The target was a ParA-like plasmid partition protein from Gammaproteobacteria.

Target sequence: MNGLIVVGNTKGGCGKSTLVMSLIAEAESRHQKVLVVDADPTSVLKYWCSRRNVECLHIASTLNISEYLSKLKSEHPHSIIMVDTGGFDSVAARSAITTNDVDIVIFPVKTSPVDLFVTKQFLNEALSYLSHTNPIGVLMEADHLQNATSDILAAKELLSSFGIKPLENFTIKRKIYRENFIKGGDHLKNEKAKKEVAGIYDELRGYLSE

Starting minibinder sequence: VNYAGMTEEEQRAEVRRQLAAGEISAEEARLFMPLTRRYGEWRRENVAWGLSPDADYDEEDDEERRRR

Predicted starting complex, target first:
Amino acid sequence: MNGLIVVGNTKGGCGKSTLVMSLIAEAESRHQKVLVVDADPTSVLKYWCSRRNVECLHIASTLNISEYLSKLKSEHPHSIIMVDTGGFDSVAARSAITTNDVDIVIFPVKTSPVDLFVTKQFLNEALSYLSHTNPIGVLMEADHLQNATSDILAAKELLSSFGIKPLENFTIKRKIYRENFIKGGDHLKNEKAKKEVAGIYDELRGYLSE
Amino acid sequence: VNYAGMTEEEQRAEVRRQLAAGEISAEEARLFMPLTRRYGEWRRENVAWGLSPDADYDEEDDEERRRR
């Protein structure tokens, strides 16, 4: 499978690292080749990749990476290229989402009103850069304390009104996402985490070329 | 605008402000209001357990706390 996936960063703590690491581990479990581009100077992704022996290319956030990403996609026709971006005040992040060869731009979003306020504000600026793809949102680390169905539905409807398409699948808060990933671990041995990440992965597959 | 650390009441006030300013629709405001109450409840519960209001937890931690 071939694809260029850019993971957007709406704010610190939006679930970006959890999403990226989970998708890489899921792809590996399916024998799908992944190439990681780390364009976020604050990301711990490079440490996680090193402990798992995952190829991770580091790129300075000050560089325009549009042509670099197009070249990587053409040179790796059987790989998913996963781009981890920093804040949209960086040249790298803005150039990554404007690349003509981008298949998916995905924004991890938490369900709290604070996170949704920040997401709305961010998208008012970022949507002008998304000329070739419809942006996708995925709810991350949703609260499970009560009837999550109505809270999840409300958050999805808000994302839709902000101009991004929410995925059906989402993650809830889980210890395995916080504790295991620092040590180069993954979600695969936790049945509940495996189900929700596999669902997200399968939805994203629908946007990619074989 | 810096939204970090907003209480439930501050979040509700922000929803009302955005609505009055025309930055969100009435339907968007309606969708936000239940979320502000739920988030406020979570923060108050954290404080009741002796945690920071913004302390994160997972399904297992929450089940353990409720058993007390």

All structures and binding effects described here were model predictions, and experiments might show otherwise.

The first trial combined two binder substitutions, Ile24 to Arg and Glu45 to Tyr. Ile24, in a loop, lay against target Lys120, while Glu45, in helix 2, had no consistent partner on the target. Predicted binding by the variant trailed that of the starting design, which remained the reference (the best design so far). Neither new side chain could be placed reliably. Arginine may have been repelled by the like charge of Lys120, but the effects of the two substitutions were not separated.

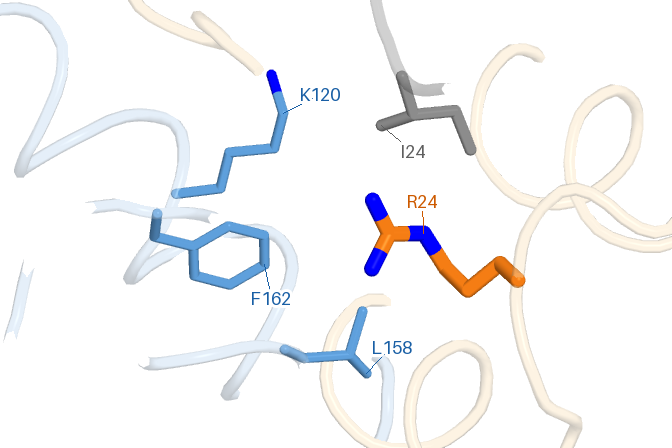
Binder Ile24 (gray) to Arg (orange), overlaid on the earlier pose, with target Lys120, Leu158 and Phe162 (blue). The close-ups each come from a single predicted structure, whose polar contacts are dashed; the discussion ignores those that don't recur across predictions.

The second trial changed binder Tyr39 to His in helix 2, where the tyrosine rested on target Ser112 and Pro113. The substitution was predicted to destabilize binding relative to the reference. The variant's placement was uncertain, but the smaller, more polar imidazole probably covered the proline less well.

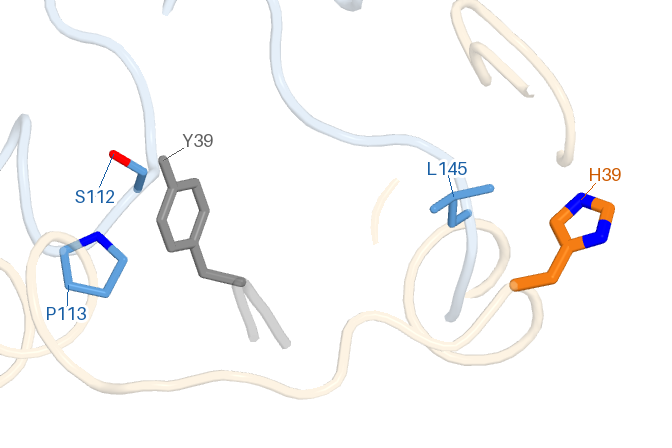
Binder Tyr39 to His, overlaid on the earlier pose, with target Ser112, Pro113 and Leu145.

The third trial paired Tyr57 to Met, in a binder loop, with Asp61 to Glu, in helix 3. Tyr57 had leaned on target Leu145, and Asp61 had grazed target Lys175. In silico, affinity improved over the reference, and both substitutions were carried forward. Met57 only brushed target Lys173, and Glu61 held no persistent contact in this model. These contacts did not explain the gain, and neither substitution could be credited alone.

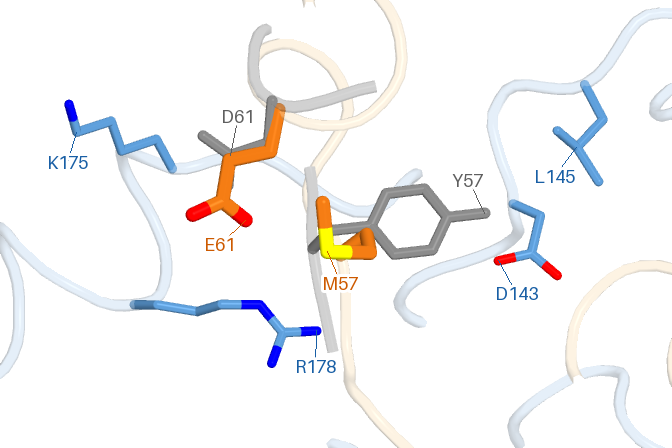
Binder Tyr57 to Met and Asp61 to Glu, with target Asp143, Leu145, Lys175 and Arg178.

The fourth trial changed binder Ile24 to Ser, at the loop position that met target Lys120. Predicted binding fell far behind that of the reference, and the serine's contacts could not be assigned. Isoleucine probably supplied a nonpolar surface for the aliphatic stem of the lysine, a role for which both serine and arginine would be poorly suited.

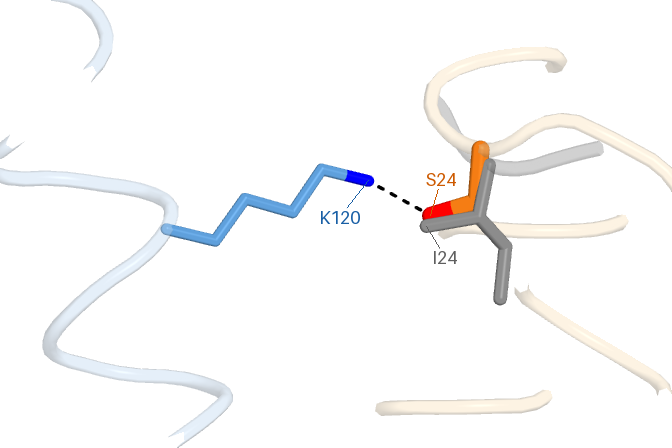
Binder Ile24 to Ser, with target Lys120.

The fifth trial changed Val1 to Gln at the binder's N terminus, which made only glancing contact with target Gln121. The change was computed to be strongly destabilizing for binding compared with the reference. No dependable bound arrangement emerged, and the valine's marginal contact did not account for so large an effect.

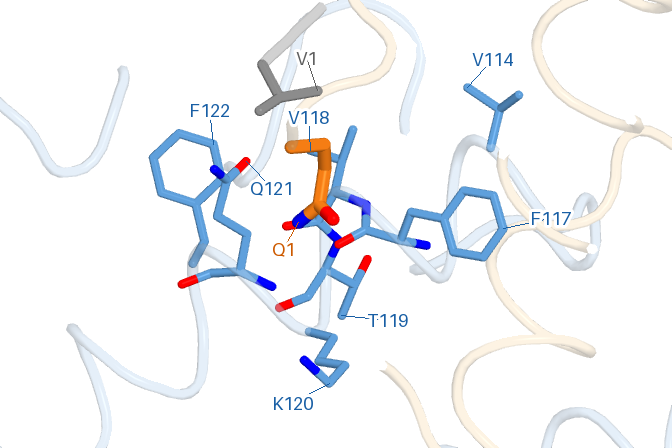
Binder Val1 to Gln, overlaid on the earlier pose, with target residues including Phe117, Val118 and Gln121.

The sixth trial changed binder Tyr3 to Trp, at a loop position lying against target Phe117 and Val118. Modelled affinity declined relative to the reference. The tryptophan sat on target Pro113, Val114 and Phe117, and binder Gln11 lost its contacts with those same residues. Binder Gln18 reached Phe117, while binder Glu28 gained a salt bridge to target Lys120 and contact with target Phe162. The larger indole appeared to displace Gln11, at a cost that the new interactions did not repay.

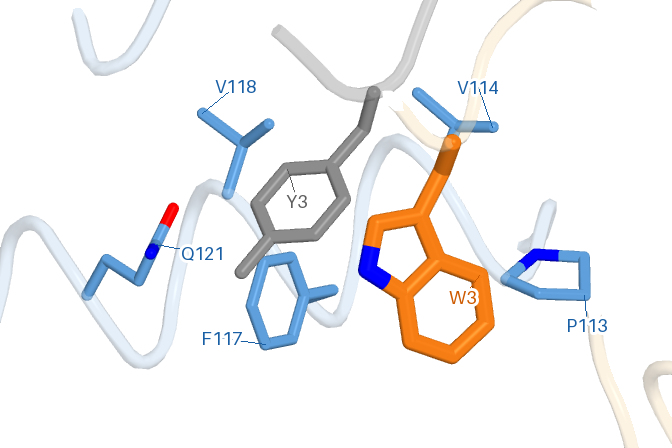
Binder Tyr3 to Trp, with target Pro113, Val114, Phe117, Val118 and Gln121.

The seventh trial changed binder Arg30 to Lys in helix 2, where the arginine skimmed target Glu157. Predicted binding resembled that of the reference, which was retained. The lysine had no lasting target contact. Exchanging one positive side chain for another at the edge of the interface probably altered little.

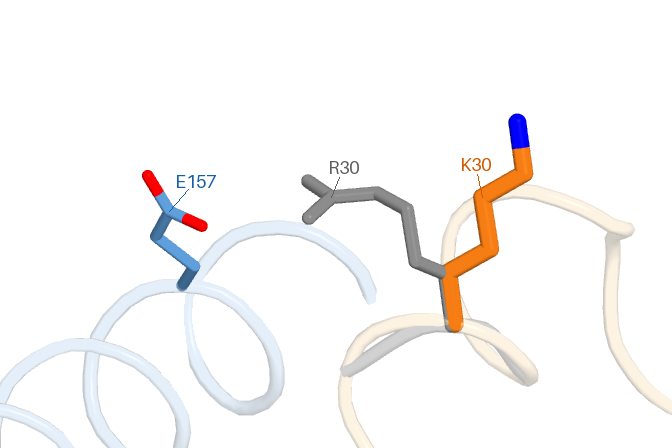
Binder Arg30 to Lys, with target Glu157.

The eighth trial changed binder Trp49 to Arg, at a helix 2 position that did not regularly meet the target. The substitution was predicted to be neutral for binding, and the reference stood. The arginine did not engage the target either, which likely explained the tolerance. Elsewhere, binder Asp62 gained a hydrogen bond to target His144, binder Glu23 lost its backbone hydrogen bond to target Lys120, and binder Asp56 no longer lay near the like charge of target Glu141.

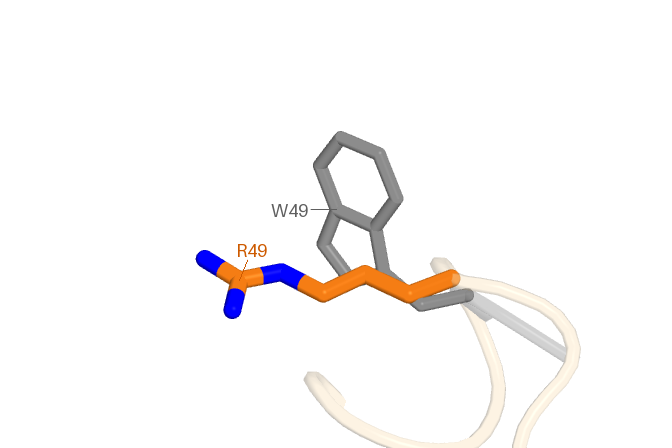
Binder Trp49 to Arg, with the old binder overlaid on the new pose and no target residue near enough to draw.

The ninth trial changed binder Thr36 to Ile in helix 2, where the threonine contacted target Pro113. In silico, affinity improved greatly over the reference, and this variant took its place. Ile36 lay against the same proline. Isoleucine kept threonine's branched shape but replaced its hydroxyl with hydrocarbon, which probably suited the nonpolar proline ring better and may also have favored the helix. In addition, binder Tyr3 reached target Gln121 and binder Asp62 hydrogen-bonded to target His144. Binder Gln11 lost contact with target Pro113 and Val114, and binder Phe32 with Pro113.

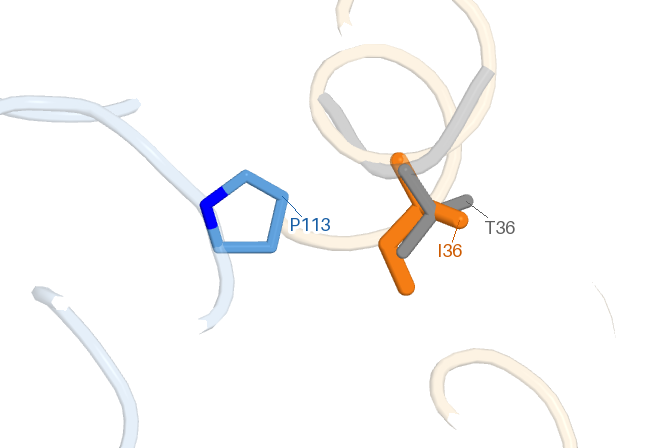
Binder Thr36 to Ile, with target Pro113.

The tenth trial changed binder Asp56 to Pro. This loop aspartate lay against target Lys173 and formed a salt bridge with it, but also sat near target Glu141. Predicted binding was similar to that of the reference, and the proline was not kept. Pro56 still touched Lys173, while the hydrogen bond from binder Asp62 to target His144 disappeared. Relief of the repulsion from Glu141 may have offset the lost polar interactions.

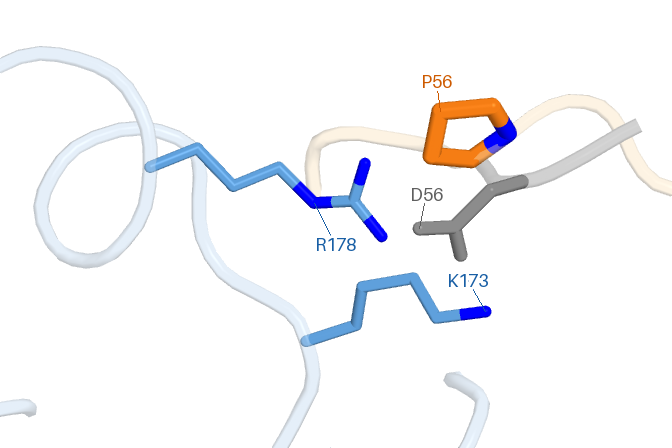
Binder Asp56 to Pro, with target Lys173 and Arg178.

The eleventh trial changed binder Phe32 to Asp in helix 2, where the ring nestled among target Leu116, Phe117, Leu158 and Phe162. Against the reference, the change was predicted to be severely destabilizing for binding. The variant could not be positioned with any certainty. A short, charged side chain would probably leave this hydrophobic patch unfilled and be costly to bury.

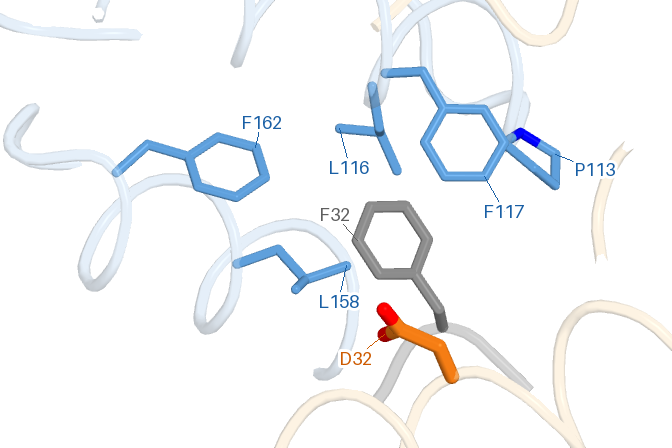
Binder Phe32 to Asp, overlaid on the earlier pose, with target Pro113, Leu116, Phe117, Leu158 and Phe162.

The twelfth trial changed binder Tyr39 to Leu, again replacing the ring that covered target Ser112 and Pro113. Computed affinity dropped below that of the reference. Leucine kept the contact with Pro113 but not with Ser112, and binder Phe32 regained contact with Pro113. Together with the histidine result, this suggested that the position benefited from tyrosine's reach and broad face, beyond simply being aromatic or nonpolar.

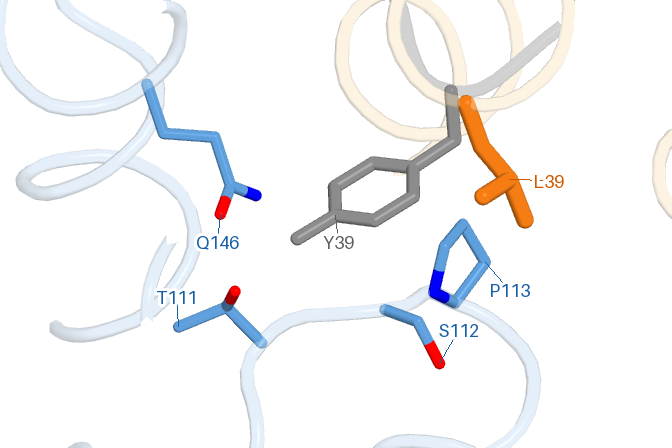
Binder Tyr39 to Leu, with target Thr111, Ser112, Pro113 and Gln146.

The thirteenth trial changed binder Met57 to Tyr, restoring the starting loop residue where methionine had lightly touched target Lys173. Predicted binding surpassed that of the reference, and the variant became the new reference. Tyr57 now lay against target His144. Binder Asp56 left Lys173 for a salt bridge with target Arg178, and binder Glu59 lost its salt bridge with target Arg174. The aromatic ring probably offered a better packing surface than the flexible methionine. The third trial's gain may therefore have come from Glu61, although that substitution was never tested alone and Ile36 had since been added.

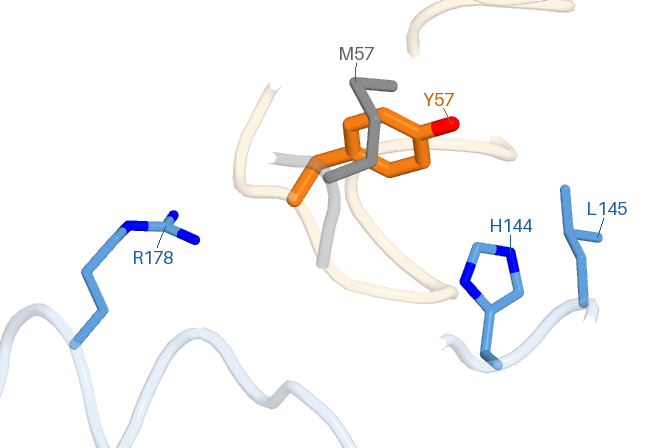
Binder Met57 to Tyr, with target His144, Leu145 and Arg178.

The fourteenth trial changed binder Glu59 to Leu in helix 3, where the glutamate rested against target His144. The substitution was computed to be neutral for binding, leaving the reference unchanged. Leu59 contacted target Asp143 instead. Binder Tyr3 and Gln11 gained contacts with target Val114 and Pro113, respectively. Target Lys120 traded its interactions with binder Glu23 and Ile24 for a salt bridge with binder Glu28, and binder Leu35 parted from target Asp151. These shifts may have cancelled, and the charge at position 59 seemed dispensable in this background.

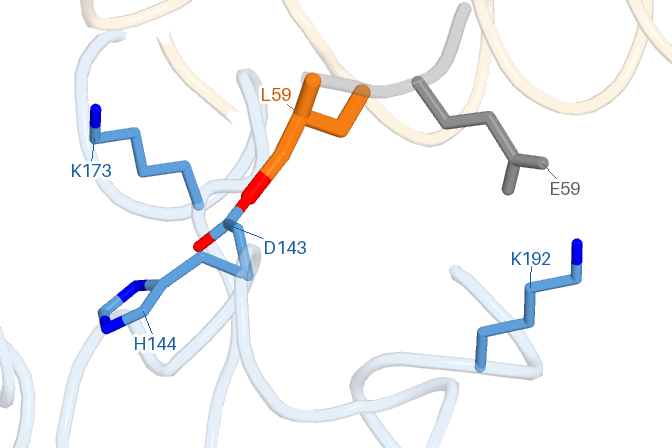
Binder Glu59 to Leu, with target Asp143, His144, Lys173 and Lys192.

The fifteenth trial changed binder Glu59 to Tyr, at the same site beside target His144. In silico, affinity declined relative to the reference. Tyr59 contacted target His144 and Ile172, and binder Asp56 recovered its salt bridge with target Lys173. However, binder Tyr57 and Asp62 both lost their interactions with His144, and binder Glu61 lost a salt bridge it had by then formed with target Arg178. Unlike leucine, the bulky ring may have crowded its neighbors away from their partners.

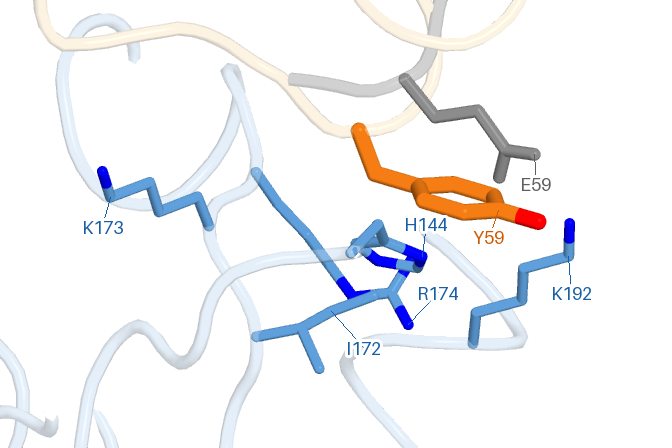
Binder Glu59 to Tyr, with target His144, Ile172, Lys173, Arg174 and Lys192.

The best design overall was that of the thirteenth trial, which differed from the start only by Thr36 to Ile and Asp61 to Glu. It ranked far above the start in predicted binding, and its interface was modelled with confidence.

Final minibinder sequence: VNYAGMTEEEQRAEVRRQLAAGEISAEEARLFMPLIRRYGEWRRENVAWGLSPDADYDEEEDEERRRR

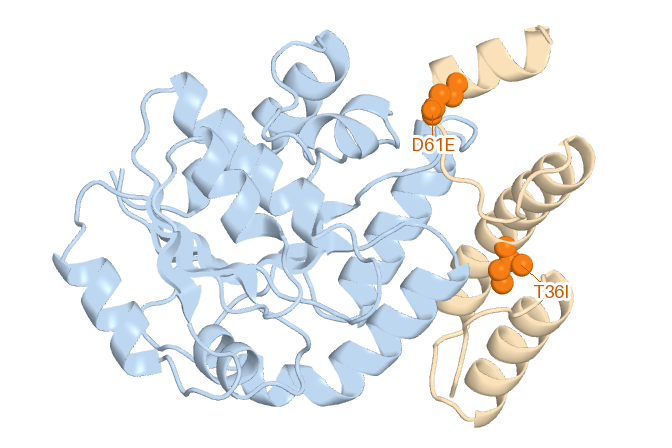
The final complex, with the target in pale blue, the binder in pale orange and the side chains that differ from the start as orange spheres.

The predictions favored a binder whose helix 2 presented a largely nonpolar face. Phe32 supplied a large hydrophobic ring for target Leu116, Phe117, Leu158 and Phe162, while binder Leu31 and Leu35 met target Ala154. Target Pro113 was best served by a branched nonpolar residue at binder position 36 and a tyrosine at 39. Polar contacts bordered this face, from binder Glu28, Arg38 and Trp42 to target Ser161, Asp151 and Asp143, respectively. Binder Tyr3, Gln11, Glu14 and Val15 covered target Phe117, and binder Ile24 offered an aliphatic surface to target Lys120. Toward the binder's C terminus, the preferred design set Tyr57 against target His144, among acidic binder residues: Asp56 and Glu61 paired with target Arg178, Asp58 hydrogen-bonded to the backbone of target Lys175, and Asp62 to His144.

The substitutions tried at binder positions 30, 49 and 56, and leucine at 59, made little predicted difference. The predictions argued against aspartate at 32, serine at 24, smaller side chains at 39, tryptophan at 3, tyrosine at 59 and, for reasons the contacts did not reveal, glutamine at 1.